Substitutions in a minibinder against a Eubacteriales ACT domain

The surface covered by the binder consisted of a helix, a neighbouring β-strand and the loops around them, on an ACT domain-containing protein from Eubacteriales. All structures and outcomes here were computed rather than measured, with effects on binding read from predicted complexes and how their interfaces scored.

Target sequence: MAKYKYILVNQELLPDVYARVIAAKSLLASGEAANASQAAKMAGISRSAYYKYKDGVFEYDPQNGGEVLTLSLRLMDTKGVLSAVTAELYRLGANVLSINQNVPKNGVADVLLAVYTAEMSVDVDSLIECLKDINGVRAVDMNR

Starting binder, 76 residues: MEVDLNPLKDDEEKLEKAIKEIEKKLSNGSLSYLKLNMVMSKDKKKKKRQFEILQKILKRFGIGAYLEIDFEYVND

The two are predicted to dock like this:
């Protein structure tokens, strides 16, 4: 069992659906497709396959080395904490790909972030320290 | 509940109405799960405006619900 959430796999070993999901994302990003249904059709996959994989399959560029970072946070369940986290990520040039917040327990929510890091103005260690300094952030861990 | 937001196409009144509906359901306990799909621009100028809209939405959360947000970044 892999220790980390993500692994690197040579795409020749993978079903074509993963590469087609990446192609569909590109079609949406370029504006060639107006919506996800059209992008999936143009890329040769179903809409359901696109949604199933879009948040777990990413293009890896060796020149930029591992551009998607998964972070686990423990946030106080008070208004403004999650928004402060996303504001700091925006300030540092990190593009948030997904947010998953569990139902809070005892005033604390477990939050999982996937972040695109290629455009950041700081390194990953600095990003983590900046997030830890936000009021209401109880913990920040890198899930790699 | 699943909500699709596209600040590139949706006017502010439509976005604000959606935000108010979400907040109302969260505050009265009728919403235990929210899936939000956000379309964002890769253009830095448009991304700033869209991020400000996202901040308006996120500042209203802090009430116990399961939240999932997915972002799609597009060229515009």
């Amino acid at each position: 069992m892999a220790k980390y959430k993500y692994i690197l796999v040579n795409q020749e070993l993978l079903p074509d659906v993963y590469a087609r999901v990446i192609a569909a994302k590109s079609l949406l990003a370029s504006g060639e497709a107006a919506n996800a249904s059209q992008a999936a059709k143009m890329a040769g996959i179903s809409r359901s396959a696109y949604y199933k994989y879009k948040d777990g399959v990413f293009e890896y560029d060796p020149q930029n080395g591992g551009e998607v970072l998964t972070l686990s946070l423990r946030l106080m369940d008070t208004k403004g904490v999650l928004s402060a986290v996303t504001a700091e990520l925006y300030r540092l040039g990190a593009n948030v790909l997904s947010i998953n917040q569990n139902v809070p327990k005892n005033g604390v929510a477990d939050v999982l972030l996937a972040v695109y890091t290629a455009e950041m103005s700081v390194d990953v260690d600095s990003l983590i320290e900046c997030l830890k300094d936000i009021n209401g952030v109880r913990a920040v861990d890198m899930n790699r | 509940m699943e909500v699709d937001l596209n600040p590139l196409k949706d006017d502010e009144e439509k976005l604000e109405k959606a935000i108010k509906e979400i907040e109302k359901k969260l505050s009265n306990g009728s919403l235990s799960y929210l899936k939000l799909n956000m379309v964002m621009s890769k253009d830095k100028k448009k991304k700033k405006r869209q991020f400000e809209i996202l901040q308006k939405i996120l500042k209203r959360f802090g009430i116990g619900a399961y939240l999932e947000i997915d972002f799609e970044y597009v060229n515009d």

The binder's second helix lay against the target helix bearing L82, S83, T86, A87 and Y90. Its third strand paired with the target strand running from N95 to Q101, through backbone hydrogen bonds from binder L67, I69 and F71. Each variant was made from the current lead, initially the starting design, and compared with it. Substitutions always refer to the binder.

1. L58F/E68A/Y73R. Binder L58 packed against target L82, S83 and T86, while E68 grazed target I99 and N100. Binder Y73 lay over target N95 to L97 and hydrogen-bonded to the V96 backbone. The variant was far inferior by the score, and no reliable complex emerged. Crowding at 58 or loss of the ring at 73 could have been responsible.

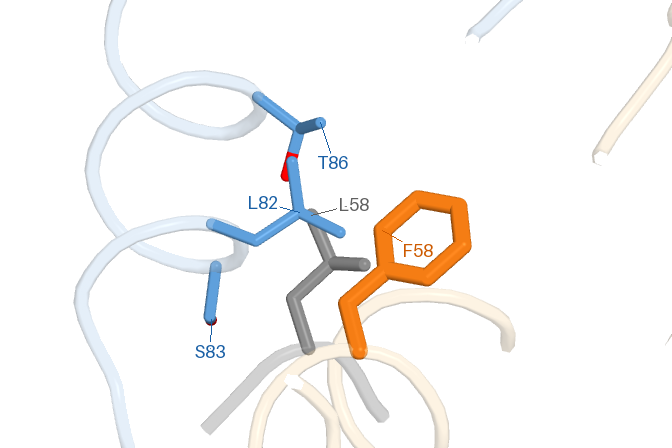
L58F beside target L82, S83 and T86, with the old side chain gray, the new one orange and target residues blue. Dashes in these pictures mark polar contacts in a single prediction; a bond that most other predictions lack is treated as absent in the text.

2. L58A/Y66D/E72D. Besides shortening the leucine on the target helix, this replaced binder Y66, which rested on target Q101 and N102, and E72, which had no lasting contact. Predicted binding was much weaker, with no dependable placement of the binder. Removing two sizeable packing groups at once probably left too little buried surface.

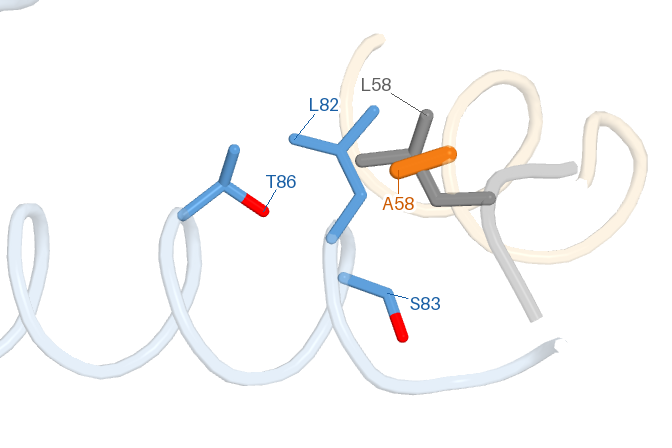
L58A with target L82, S83 and T86.

3. L58A/I69T/E72S. Binder L58 met the target helix, I69 both packed against and paired with target I99, and E72 had no steady partner. This was a far poorer predicted binder, and its position on the target was uncertain. Alanine and threonine offer less nonpolar surface, so the hydrophobic centre of the interface may have been depleted.

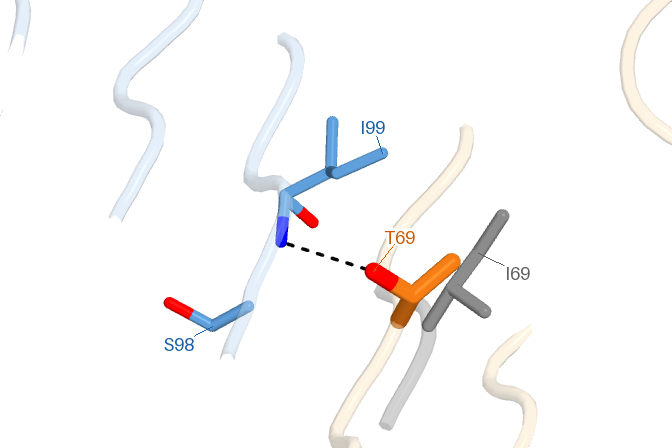
I69T next to target S98 and I99.

4. D4T/I63Y/F71L. Binder D4 made no regular contact, I63 brushed target D77 and K79, and F71 packed on target V96, L97 and I99. The combination was predicted to be advantageous and became the current lead. Binder Y63 packed on target K79 and made a backbone hydrogen bond to D77, while L71 retained packing on target V96 and pairing with L97. A tyrosine ring suits the aliphatic stem of a lysine, a plausible source of the gain, though no substitution was isolated.

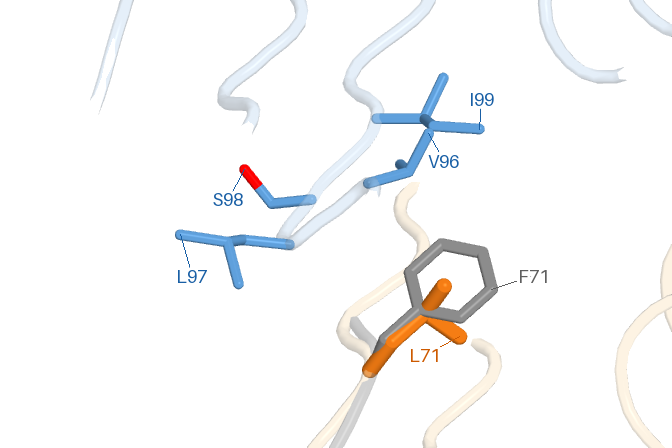
F71L alongside target V96, L97, S98 and I99.

5. G64S/I69S. Binder G64 lay lightly against target D77, V103 and P104, and I69 sat on target I99. Predicted binding was weaker. Binder S69 still paired with and touched I99, and F61 gained packing on target Q101, so the contacts did not readily explain the decline. Serine probably buried less of I99 than isoleucine had.

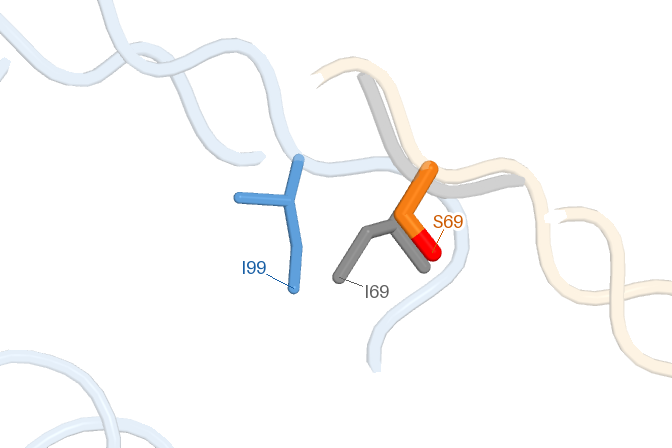
I69S against target I99.

6. V39I/A65I. Binder V39 had no stable target contact, and A65 hydrogen-bonded through its backbone to target Q101. The variant was superior by the score and took over as the current lead. Neither isoleucine added a contact, but binder Y63 now packed on target T78, and the G64 backbone bonded to target D77. The benefit may have been indirect, through a better-seated binder loop.

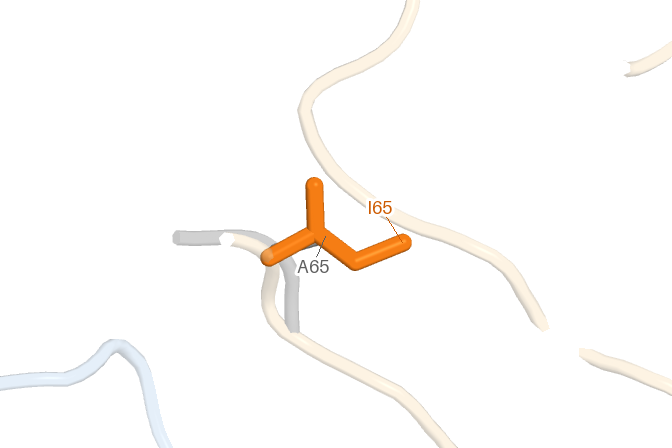
A65I, with no target residue near enough to be drawn.

7. F51Y/G64A/I65F. Binder F51 packed on target T86, A87 and Y90, while the backbones of G64 and I65 bonded to target D77 and Q101, respectively. These substitutions were predicted to be damaging. Binder Y51 shifted to target Y90 and V96, bonding to the latter's backbone, and Q55 lost its bond to target T86. The binder loop also gave up the bond from 64 to target D77 and the packing of Y63 on target K79. Either disturbance could have contributed.

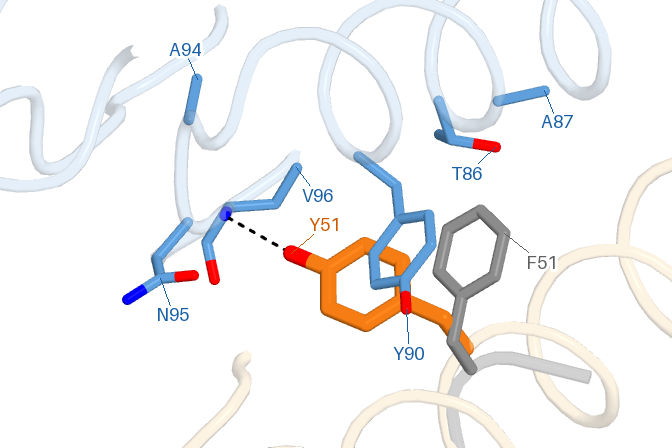
F51Y among target T86, A87, Y90 and V96.

8. K48N/G62A/Y73F. Binder K48 just reached target Y90, G62 skimmed target L82 and Q101, and Y73 covered target N95 to L97. The result was a poorer predicted binder. Although binder N48 hydrogen-bonded to target Y90, F73 lacked the hydroxyl to bond with the target V96 backbone, and Y66 slipped off target V103. The missing hydroxyl was a likely cost, and a methyl at 62 may also have strained the loop.

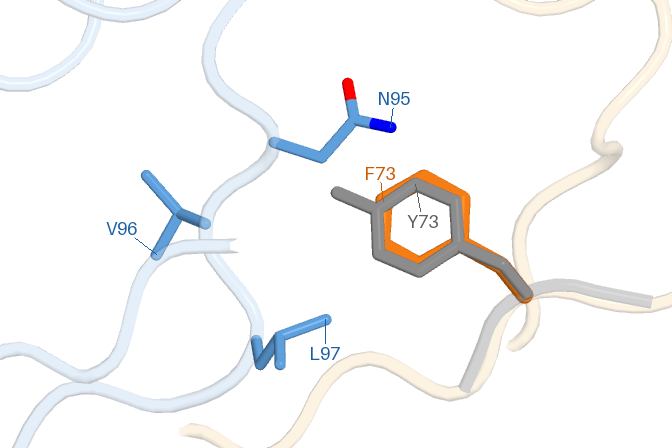
Y73F over target N95, V96 and L97.

9. G62R/I65L/E68D. Binder G62 and E68 made only glancing contacts, and I65 held target Q101 through its backbone. By the score, the variant was inferior. The backbone bond survived, but binder R62 and R60 both came close to target K79, and Y66 lost its packing on target Q101 and V103. Repulsion among the positive charges may have unsettled the loop.

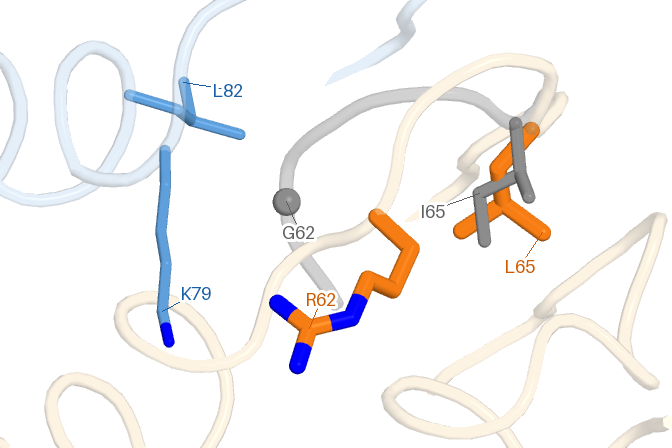
I65L and G62R, shown with target K79 and L82.

10. K59E/D70E. Binder K59 was at the fringe of target K79 and S83, and D70 at the fringe of target L97 and S98. The pair was predicted to be tolerated, with no clear gain, and was not kept. Binder E59 packed against and hydrogen-bonded to target S83, while Q55 lost its packing there, so one contact may simply have replaced another.

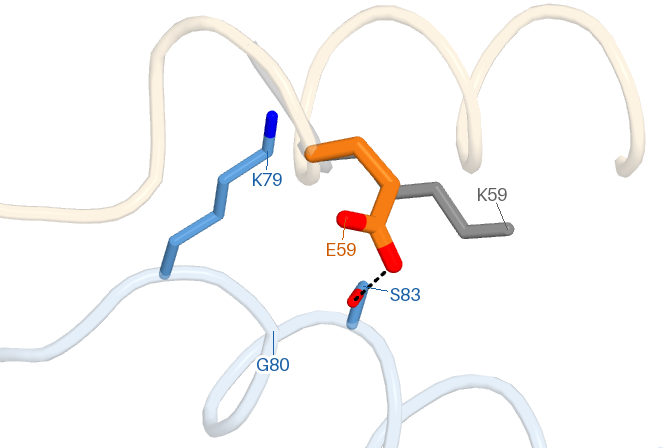
K59E near target K79, G80 and S83, with the old binder laid onto the new pose.

11. F51Y/K59Y/Y63D. Binder F51 lay on target T86, A87 and Y90, K59 scarcely reached target K79 and S83, and Y63 covered target D77 to K79. Predicted binding was about the same, and the current lead stayed. Binder Y51 again moved toward target V96. Binder D63 brought like charge near target D77 and left K79, but Y59 packed on target K79 and G80, perhaps making up for the lost ring.

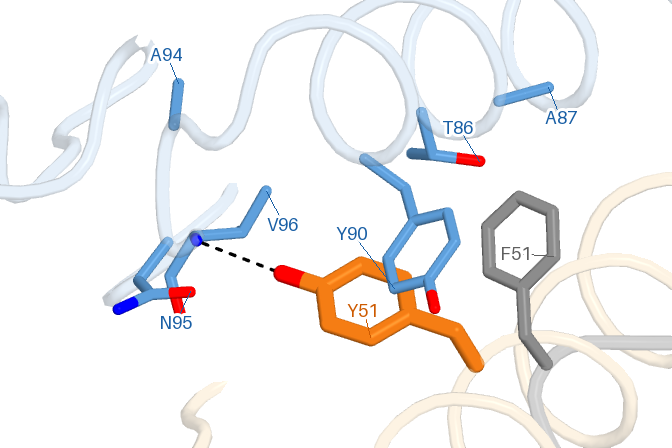
F51Y with target T86, A87, Y90 and V96.

12. Q55W/G64R/I65T. Binder Q55 packed on target S83 and hydrogen-bonded to T86, while G64 and I65 made their backbone bonds to target D77 and Q101. The score was essentially unchanged, and the variant was set aside. Binder W55 bonded to target S83 and T86 and spread over T86, A87 and Y90, as F51 lost target T86 and A87. The indole apparently took over surface already covered. Both loop bonds persisted, so glycine was not obligatory at 64.

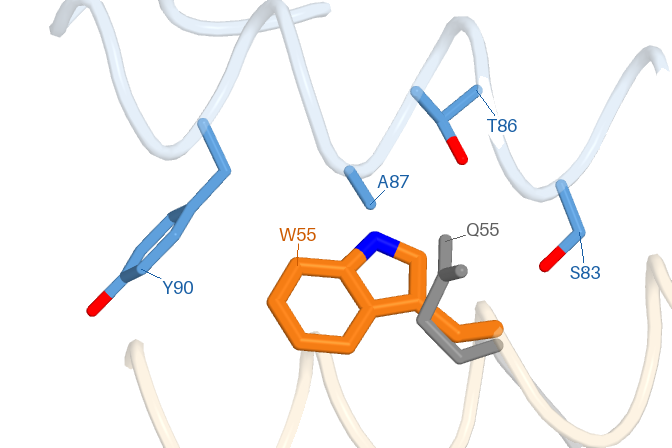
Q55W against target S83, T86, A87 and Y90.

13. I65V/D70E/Y73A. Binder I65 bonded to target Q101, D70 hardly met the target strand, and Y73 supplied packing and a hydrogen bond around target V96. The variant was predicted to be severely damaging. Binder A73 made no steady contact, and the loop lost its hold on target T78 and its G64 bond to target D77. Since D70E had been tolerated in variant 10, the missing tyrosine was the likeliest cause, possibly compounded by I65V.

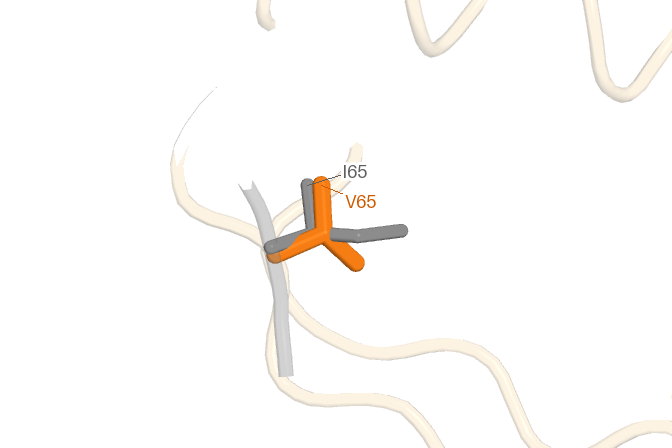
I65V, with no target residue within drawing range.

14. N6T/L8Y/E12K. None of these binder residues, in an early loop and the first helix, touched the target consistently. The variant was a better predicted binder and became the current lead. The new side chains made no steady contact either. Elsewhere, binder L58 gained target I99 and L71 packed on target L97, while K47 lost its bond to target N95 and Y73 its packing on target N95 and V96. A small change in the binder's fold may have improved the central packing, but the contacts did not establish a cause.

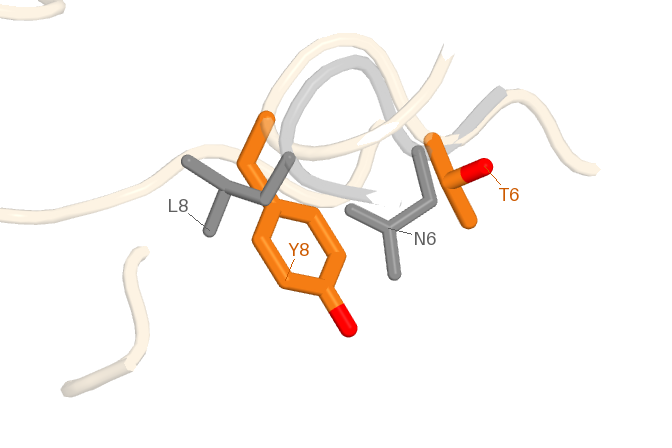
N6T and L8Y, with no target residue close enough to appear.

15. D43N/Q55N/E72I. Binder D43 and E72 had no regular partners, whereas Q55 packed on target S83 and A87 and bonded to T86 and the S83 backbone. Predicted binding held roughly level, leaving the current lead in place. The shorter N55 made only faint contact, and binder L58 lost target I99. New packing by binder I72 on target K25 and L28, and by binder E2 on target N35 and A36, may have compensated.

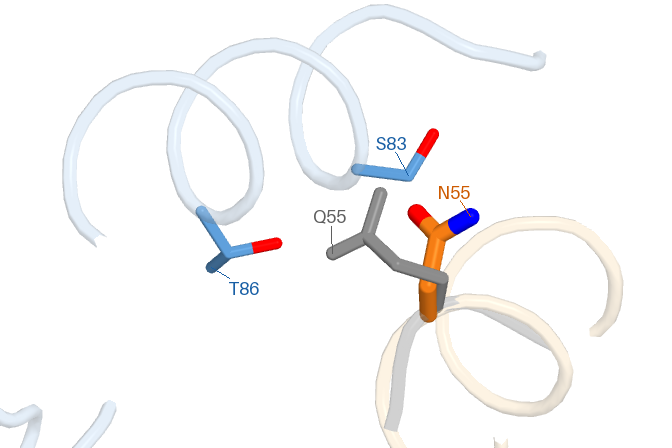
Q55N beside target S83 and T86, with the old binder superposed on the new pose.

16. K44P/K59E. Binder K44 had no persistent contact, and K59 only brushed target K79 and S83. The substitutions were predicted to be tolerated but brought no advantage and were dropped. Binder E59 packed on target S83, and Y66 lost target N102. Position 59 again seemed indifferent to charge, as might be expected at the rim of an interface.

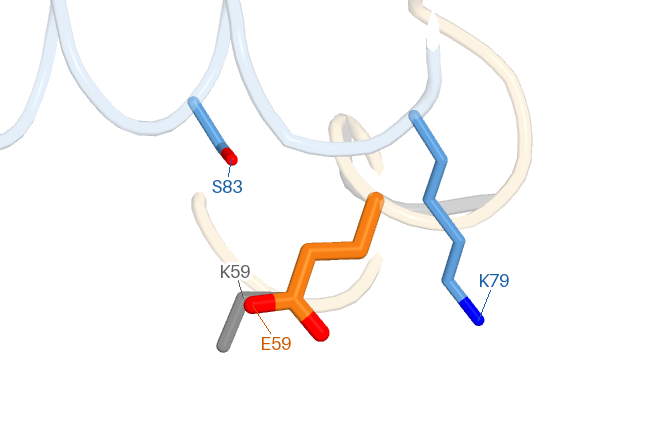
K59E close to target K79 and S83.

17. G62A/I65V/Y66M. Binder G62 grazed target L82 and Q101, I65 bonded to Q101, and Y66 lay across target Q101, N102 and V103. This variant proved inferior by the score. Binder A62 packed on target T78 and K79, and V65 kept the backbone bond, but M66 reached only target V103. A flexible chain probably covered this stretch less well than a flat ring, although G62A and I65V had each appeared in a poorer variant before.

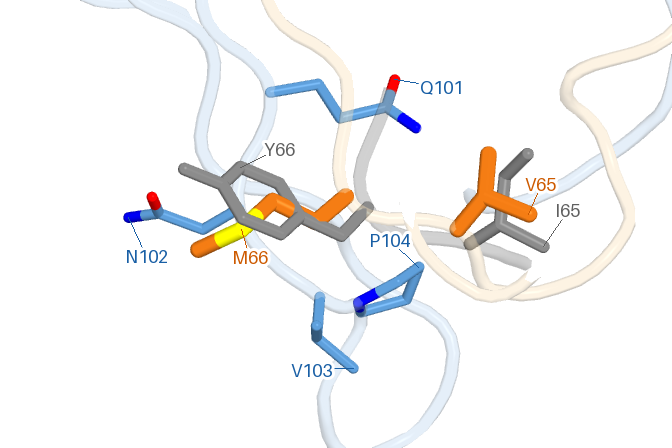
I65V and Y66M with target Q101, N102, V103 and P104.

18. K9G/Q55N. Binder K9 had no steady contact, while Q55 engaged target S83, T86 and A87. Predicted binding was weaker. Binder N55 lost the hydrogen bonds and L58 again left target I99, even as K47 regained its links to target N95 and E119. Asparagine was probably too short, and the extra packing of variant 15 was absent, though an effect of glycine on the fold could not be excluded.

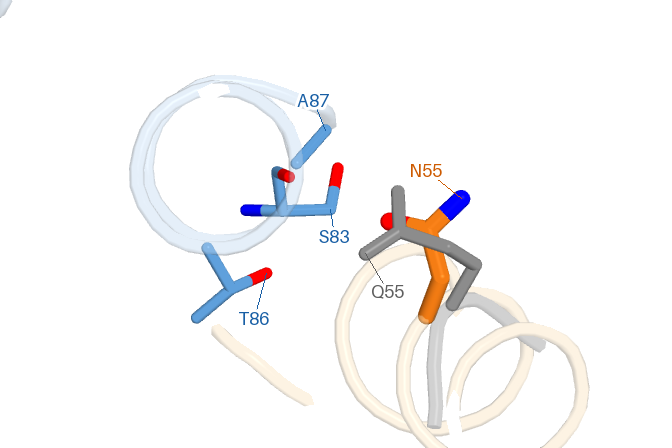
Q55N near target S83, T86 and A87, with the old binder overlaid on the new pose.

19. K44R/Q55H/E68L. Binder K44 lacked a regular partner, Q55 bonded to the target helix, and E68 lightly touched target I99 and N100. The outcome was a much poorer predicted binder. It adopted a different pose, with H55 making no steady contact and L68 packing on target Y60. Loss of the glutamine's bonds, or a new hydrophobic patch on the binder strand, may have favored the move.

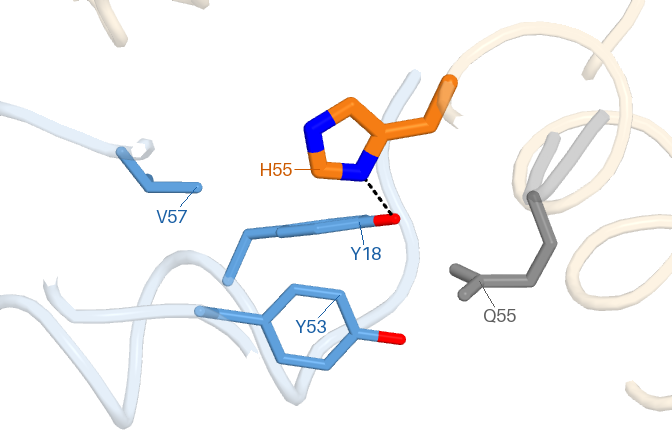
Q55H with target Y18, Y53 and V57, the old binder being laid onto the new pose.

The best design overall was variant 14, carrying D4T/N6T/L8Y/E12K/V39I/I63Y/A65I/F71L. It was far superior to the start by the score, and its interface was predicted with confidence.

Final binder: MEVTLTPYKDDKEKLEKAIKEIEKKLSNGSLSYLKLNMIMSKDKKKKKRQFEILQKILKRFGYGIYLEIDLEYVND

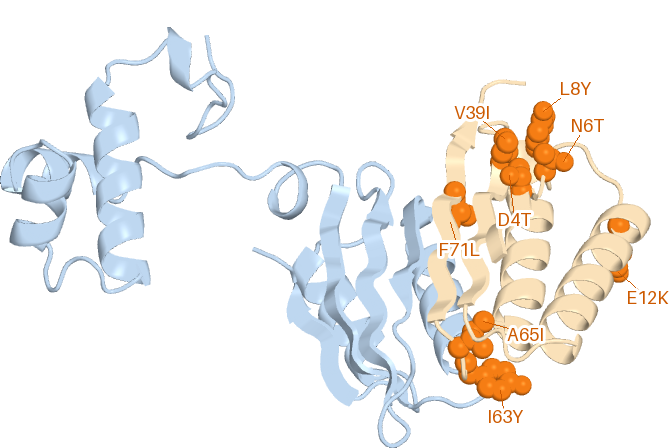
The whole final complex, with the target pale blue, the binder pale orange and side chains that differ from the start as orange spheres.

Because substitutions came in groups, the preferences at single positions remained inferences. Along the target strand, the predictions favored backbone pairing from binder 67, 69 and 71 to target Q101, I99 and L97, backed by aliphatic side chains at I69 and L71. Tyrosines flanked this pairing: binder Y66 covered target Q101 to V103, and Y73 bonded to the target V96 backbone. On the target helix, they favored leucine at binder 58 for target L82, S83, T86 and I99, an aromatic ring at 51 for target A87 and Y90, and a side chain at 55 able to hydrogen-bond with target S83 and T86, as glutamine and tryptophan did. The target loop from D77 to K79 was best served by binder Y63 and a backbone bond from 64, with glycine at 62 and isoleucine at 65.

The predictions argued against shrinking or enlarging binder L58, putting small polar residues at 69, replacing Y66 or Y73, shortening Q55 without compensation, and adding positive charge at 62 beside target K79. Extra contacts at the rim, such as those from binder 59, brought no net predicted gain.